# Tuning a minibinder against a scabin-related ADP-ribosyltransferase

The starting design is a three-helix, 63-residue minibinder set against a scabin-related ADP-ribosyltransferase from Morganellaceae.

Target sequence: MAGGKGNKGEITYRGDTRGPDEIFNEGFKPRGTSTDLYKHTLDNQNPPSNFVSTSSSQGVAAEFGSEFYTSNGYVYAIKDRKGIGIDVNAALGRSSPHASEVEIAFPGGIKSDNILGVSPINEKGDFVGHTILNPKYYGN

Starting binder: MEGLTYEERKEMIKELYEEAKEKFSPEKFQIFLEEFRKIVREYSDSLEISAAMMRKLMALLNL

A model of the two together, with the target as the first chain:
């Protein structure tokens, strides 16, 4: 792998009720500094981890993005340009709690230029309207 | 929580929510809902329904 930029990995997803005005500008920030990936998967708040995860499953993303069907929200599409994401199943092996799902944990959070776009969802978790592309991804 | 699939854990959250909706007055239910959403947002960093997350959610039934 060269040290330069490039498209890497598959597109993965992350849900949130915060909209693109904030997320396209700020990205997704971690809540803490812990680099213990196993602890992040078991309890990401004790202590708060330095990771922000994405999922291969749009459904899992929509679940969290609608706050388990209590709110409208958003599903963001993420592509790891620099290859800094950690494939949790590969890193944890048989200890991974989601062996059948691809979870990519981003140390330091997810920068704006790795966010492809966003699709709004309603409180049922259904995609509504159209996908909004992130200018910071496409405009560099 | 160990050994449960994601879909089984999701059903537990749905049952918790419905139990709270039936149990609480409208005013208490709004308090429950605010706390429920805070916990979901806090645990969204891992995108997993962990045992830790479920314990916090279950505690809300004692509001």

The binder's second helix runs along the target and ends at Asp45 and Ser46, with Asp45 forming salt bridges to target Arg14 and Arg31. The loop that follows lays binder Leu47 against target Ser53, Thr54, Ser55 and Phe64. Nearby, side chains from all three helices gather around target Phe68.

All structures here are computed, and each change's effect is inferred from how a model rates the interface, with nothing measured. Each trial alters the current lead, the best design so far.

## Around target Phe68 and Asp43

What does p.Met53Ile do in the third helix? Computed binding drops sharply. Binder Met53 rests against target Phe68, whereas the isoleucine variant has no reliable placement. A shorter, branched side chain may lack methionine's reach.

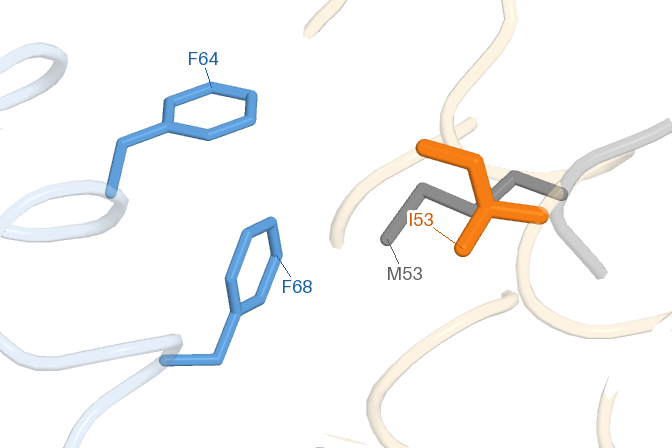
The p.Met53Ile change beside target Phe64 and Phe68, with the old side chain gray, the new one orange and target residues blue. The close-ups each come from a single predicted structure, whose polar contacts are dashed; a bond that most other predictions lack is treated as absent in the text.

How do p.Ile13Val and p.Tyr43Gly fare together? They rank far worse. Binder Ile13 touches target Phe68, while binder Tyr43 hydrogen-bonds to target Asp43 and leans on Gln45. With both trimmed, the model cannot settle on a complex, and either loss could be responsible.

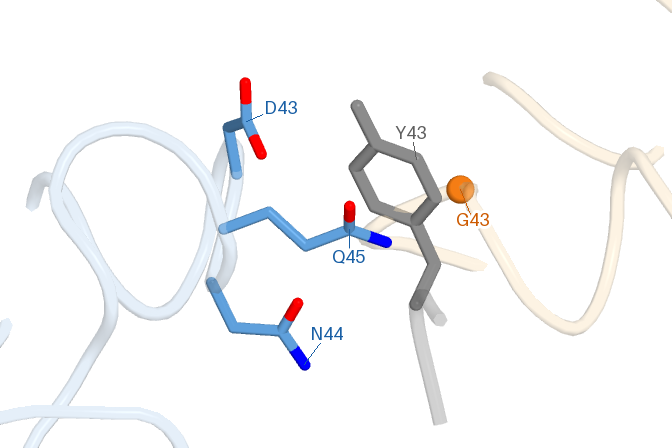
The p.Tyr43Gly change near target Asp43, Asn44 and Gln45.

What about p.Glu42Leu with p.Ala52Arg? The pair is predicted to weaken binding greatly, and the docking becomes uncertain. Binder Glu42 normally offers backbone hydrogen bonds to target Asn44 and Gln45, and binder Ala52 sits against target Asp43. Arginine complements that aspartate's charge but may be too bulky.

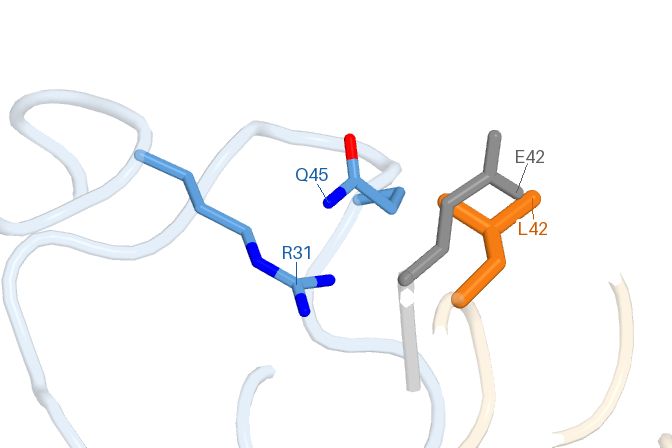
The p.Glu42Leu change beside target Arg31 and Gln45.

## The first helix, the loop and their neighbors

Where do p.Tyr6Leu and p.Glu48Ile take the design? Predicted affinity increases, and this becomes the current lead. Binder Leu6 gives up tyrosine's contacts with target Val60 and Glu63 and meets Glu101 instead. Binder Ile48 keeps target His98, adds Thr41 and removes a negative charge beside Glu103. Relieving that repulsion is a plausible explanation, though neither change is tested alone.

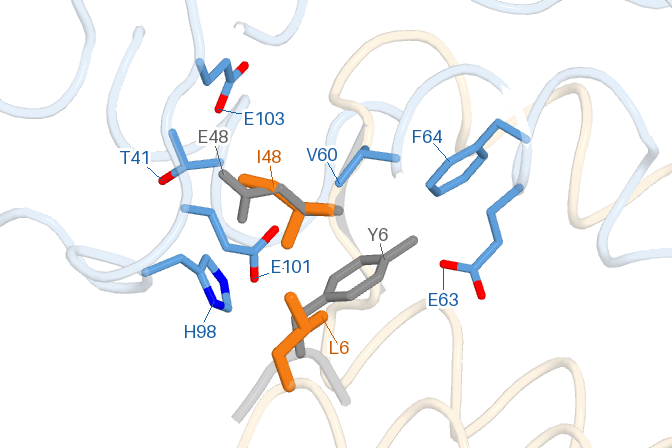
The p.Glu48Ile and p.Tyr6Leu changes among target Thr41, Val60, Glu63, His98, Glu101 and Glu103.

How does p.Met53Glu play out? It is predicted to be very harmful, leaving no dependable binding mode. Glutamate brings a charge to where methionine meets target Phe68. Together with the isoleucine result, this suggests a need for both length and nonpolar character.

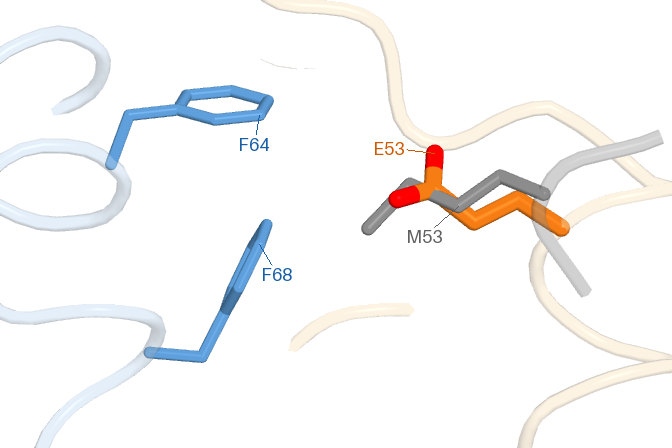
The p.Met53Glu change beside target Phe64 and Phe68.

Does p.Arg9Tyr matter? It ranks worse. Binder Arg9 only grazes target His98, and tyrosine finds no consistent partner, so direct contacts explain little.

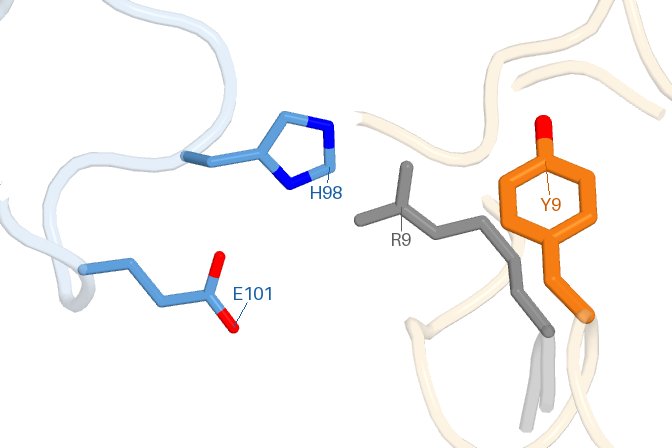
The p.Arg9Tyr change near target His98 and Glu101.

## Target Glu63 to Thr70

What happens with p.Phe36Tyr and p.Arg37Thr? Computed binding goes down steeply. Binder Arg37 had a salt bridge to target Glu67 and hydrogen bonds to Thr70, but threonine only brushes Glu67. Binder Tyr36 makes glancing contact where phenylalanine lay against target Phe68. The binder shifts, and its Leu33, Arg41 and Tyr43 lose contacts too.

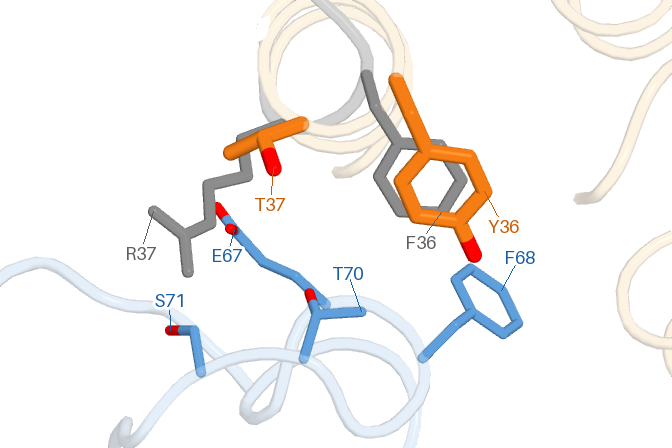
The p.Arg37Thr and p.Phe36Tyr changes near target Glu67, Phe68 and Thr70.

Can the model distinguish the conservative p.Lys10Arg? Yes, it is predicted to strengthen binding and joins the current lead. Both side chains lie against target Glu63 and form a salt bridge with it. Arginine's broad tip may fit better, but the contacts show no clear cause.

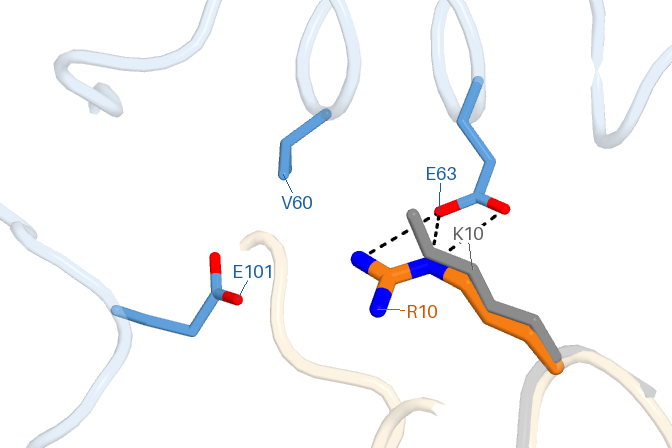
The p.Lys10Arg change near target Val60, Glu63 and Glu101.

## The binder's loop

What comes of p.Tyr17Leu with p.Leu47Glu? The pair is predicted to be roughly harmless, and the lead stays as it is. Binder Leu17 still touches target Thr70. Binder Glu47 leaves target Ser53 through Ser55 for a salt bridge with Arg14 and a hydrogen bond to Gly15's backbone. Elsewhere, binder Ile49 and Met53 gain target Phe64 while binder Tyr43 loses target Asp43, so gains and losses may cancel.

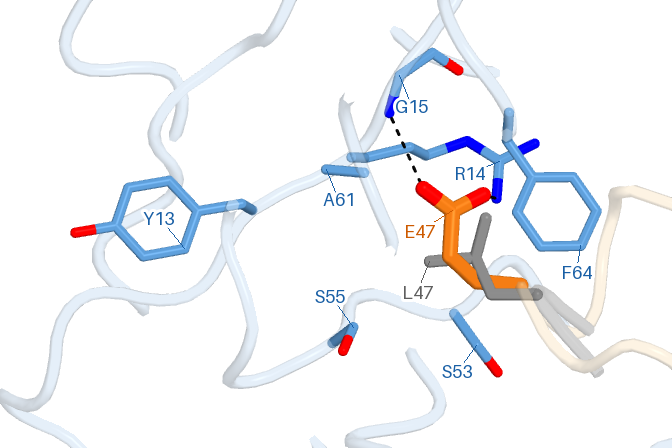
The p.Leu47Glu change among target Arg14, Gly15, Ser53, Ser55 and Phe64.

And p.Ile48Leu? It ranks about the same and is not kept. Leucine retains target Thr41 and His98 and also reaches Glu101 and Glu103. Either nonpolar shape seems acceptable, and the extra contacts bring no evident benefit.

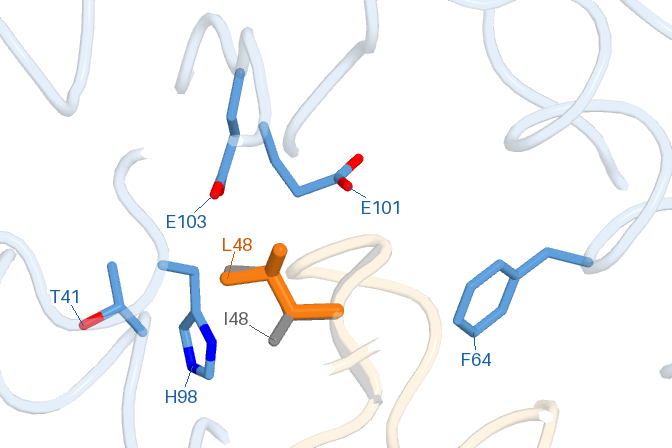
The p.Ile48Leu change among target Thr41, His98, Glu101 and Glu103.

## The second helix and the start of the loop

How does the interface respond to p.Glu42Arg and p.Asp45Ile? Predicted affinity decreases drastically, and no convincing complex forms. Binder Asp45 pairs with target Arg14 and Arg31 and bonds backbone to backbone with Ser53. Isoleucine cannot make those salt bridges, and arginine at binder position 42 adds positive charge near an already positive patch.

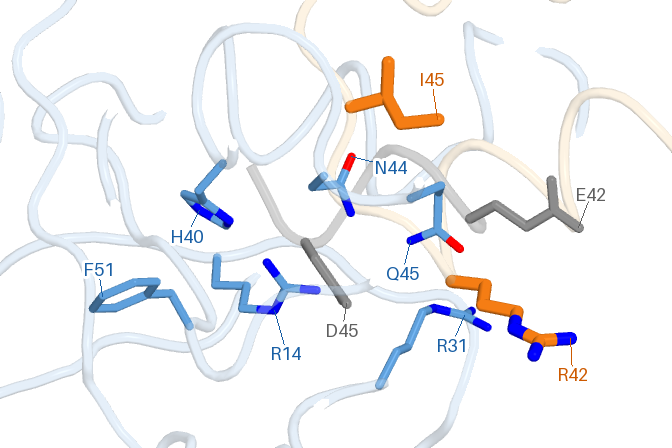
The p.Asp45Ile and p.Glu42Arg changes, laid onto the earlier design's pose, near target Arg14, Arg31, Asn44 and Gln45.

What follows from p.Arg37Asp and p.Ser46His? The variant ranks far worse and cannot be placed with confidence. Aspartate reverses the charge that faced target Glu67. Histidine needs much more room than the serine tucked against target His40 and Asn44, so repulsion, crowding or both could be at work.

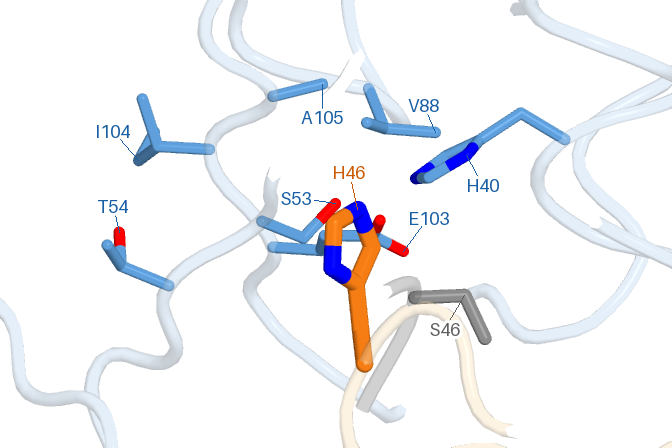
The p.Ser46His change, laid onto the earlier design's pose, near target His40, Ser53, Thr54 and Glu103.

What if p.Glu42Leu comes with p.Ile49Ala? Computed binding falls a long way. Binder Leu42 preserves the backbone bonds to target Asn44 and Gln45 and adds contact with Arg31. Binder Ala49 loses target Phe68 and only skims His40, Thr41 and Leu42. That points toward the missing isoleucine, although glutamate's lost charge may also count.

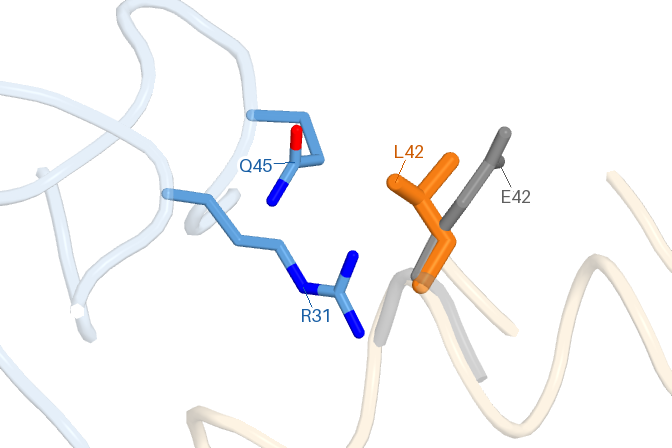
The p.Glu42Leu change next to target Arg31 and Gln45.

How do p.Phe36Lys and p.Val40Gln compare with the lead? They are predicted to weaken binding. Binder Lys36 gains a salt bridge to target Glu67 and a hydrogen bond to Thr70, and binder Gln40 still touches target Glu67. However, both positions let go of target Phe68, and binder Arg37 trades its bonds with target Thr70 for Thr17 and Ser71. The new polar links apparently cannot repay those losses.

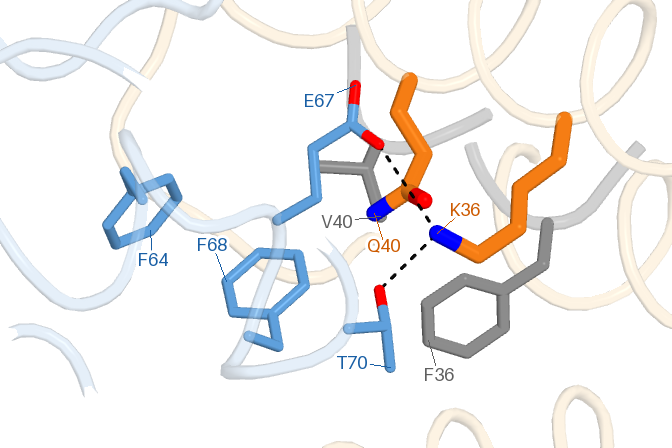
The p.Val40Gln and p.Phe36Lys changes beside target Phe64, Glu67, Phe68 and Thr70.

## Around target Phe64 and Arg14

What is the effect of p.Arg10Gln with p.Leu47Ile? The combination is predicted to be helpful and becomes the current lead. Binder Gln10 holds target Glu63 by a hydrogen bond instead of a salt bridge. Binder Ile47 keeps leucine's partners and adds target Val60 and Ala61. Binder Ile49 and Met53 also reach target Phe64, while binder Asp45 gains target Asn44 and loses one bond to Ser53. A snugger loop could explain the gain, but the two changes cannot be separated.

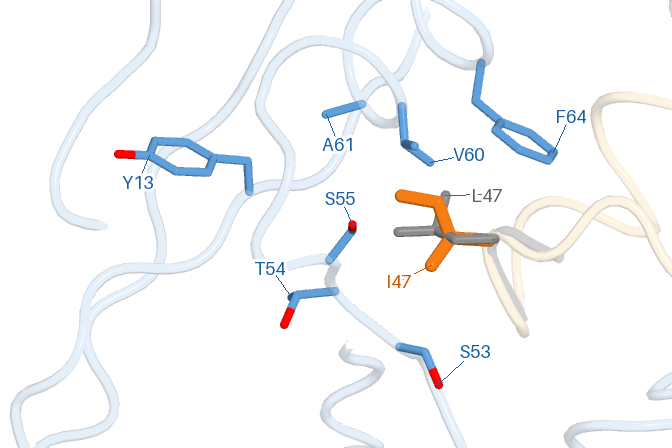
The p.Leu47Ile change among target Ser53, Thr54, Ser55, Val60, Ala61 and Phe64.

What does p.Glu42Arg do alongside p.Asp45Val? Computed binding plunges, with no trustworthy pose. Like isoleucine, valine cannot pair with target Arg14 and Arg31. Both substitutions at binder position 45 come with Arg42, however, so the aspartate's own share remains uncertain.

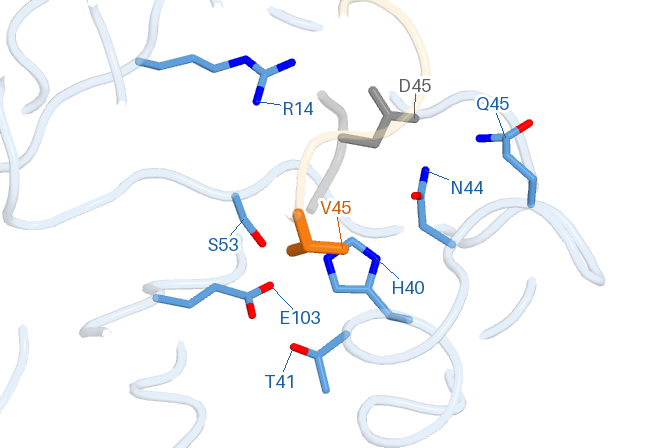
The p.Asp45Val change, laid onto the earlier design's pose, near target Arg14, His40, Asn44 and Ser53.

How do the rings of p.Ile47His and p.Ile48Tyr fare? They rank worse. Binder His47 hydrogen-bonds to target Arg14 and Gly15's backbone but abandons Ser53 through Ser55 and Val60. Binder Tyr48 keeps target His98 and Glu101 and adds Thr41. Histidine may fill the site less well than isoleucine, without the salt bridge that glutamate offered in exchange.

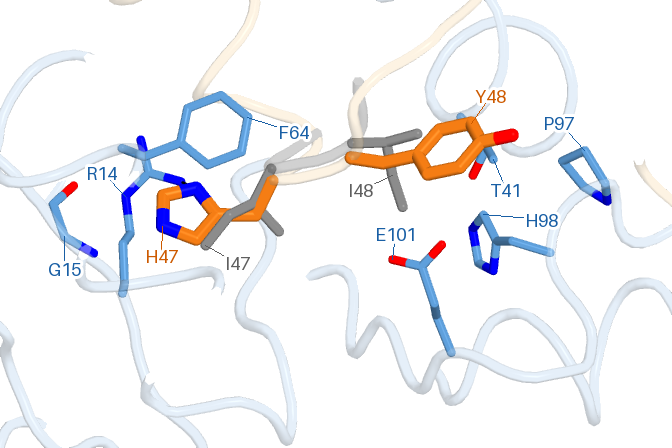
The p.Ile47His and p.Ile48Tyr changes near target Arg14, Gly15, Thr41, Phe64, His98 and Glu101.

What about p.Ile47Lys alone? Predicted affinity decreases sharply, and the binder's position becomes unclear. Lysine puts a positive charge where isoleucine nestles against target Val60, Ala61 and Phe64. Nearby target Arg14 could explain why glutamate appears tolerable here and lysine does not.

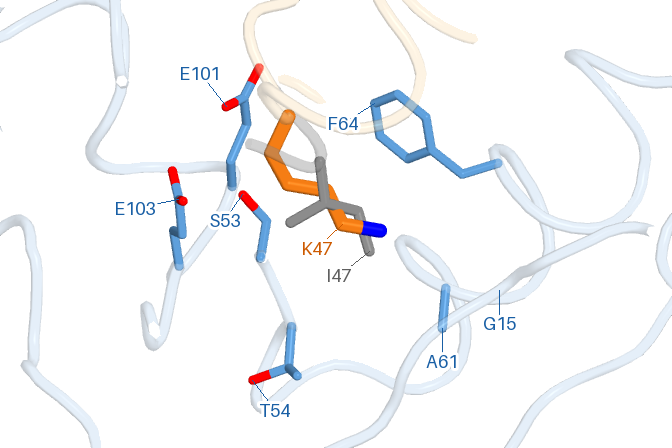
The p.Ile47Lys change among target Gly15, Ser53, Thr54, Ala61 and Phe64.

Where do p.Arg41Met and p.Ile49Thr leave the design? They are predicted to be severely harmful, yielding no reliable complex. Methionine cannot reproduce binder Arg41's salt bridge with target Glu67. Threonine is smaller and more polar than binder Ile49, which lies against target Phe64 and Phe68. Either change could account for the result.

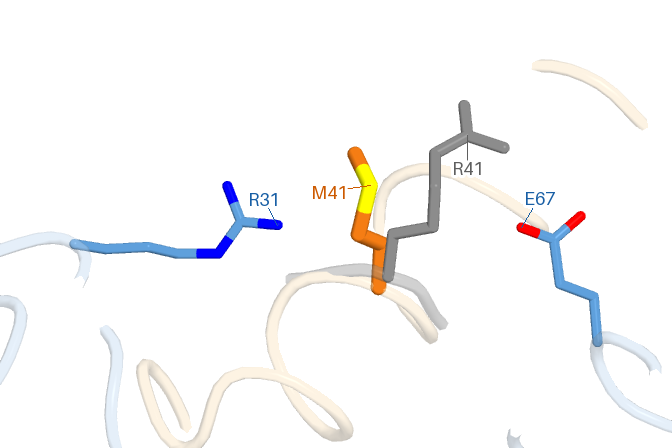
The p.Arg41Met change, laid onto the earlier design's pose, near target Arg31 and Glu67.

## What this target wants

The best design carries p.Tyr6Leu, p.Lys10Gln, p.Leu47Ile and p.Glu48Ile. It ranks far better than the start, with a confidently predicted interface.

Final binder: MEGLTLEERQEMIKELYEEAKEKFSPEKFQIFLEEFRKIVREYSDSIIISAAMMRKLMALLNL

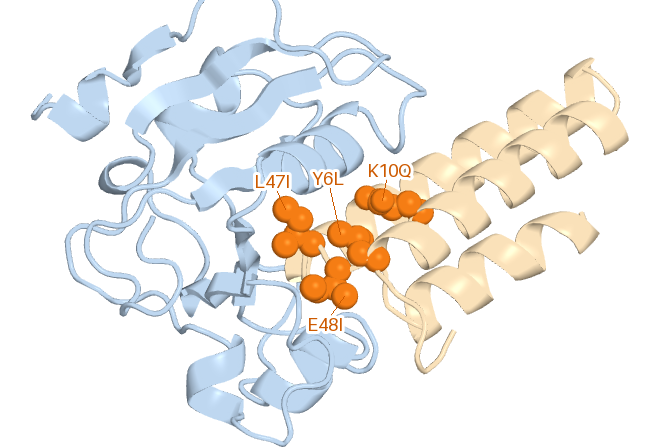
The whole final complex, with the target pale blue, the binder pale orange and side chains that differ from the start as orange spheres.

The predictions favor nonpolar cover for target Phe64 and Phe68, supplied by binder Ile13, Phe36, Val40, Ile47, Ile49 and Met53. They also favor keeping binder Asp45 against target Arg14 and Arg31, and binder Arg37 and Arg41 against target Glu67. Along the target's His40 to Gln45 stretch, the model prefers the original binder Glu42 and Tyr43 and the small Ser46 and Ala52. Much of this evidence comes from paired changes, so individual contributions are uncertain.

Binder position 48 is predicted to do well with isoleucine or leucine, and position 10 with arginine or glutamine facing target Glu63. Leucine at position 6 is part of an improving pair, while Arg9 ranks above tyrosine.

The predictions argue against lysine at binder position 47, replacing binder Met53 with isoleucine or glutamate, and giving up nonpolar contact with target Phe68. An acidic side chain near target Glu103 is probably best avoided too.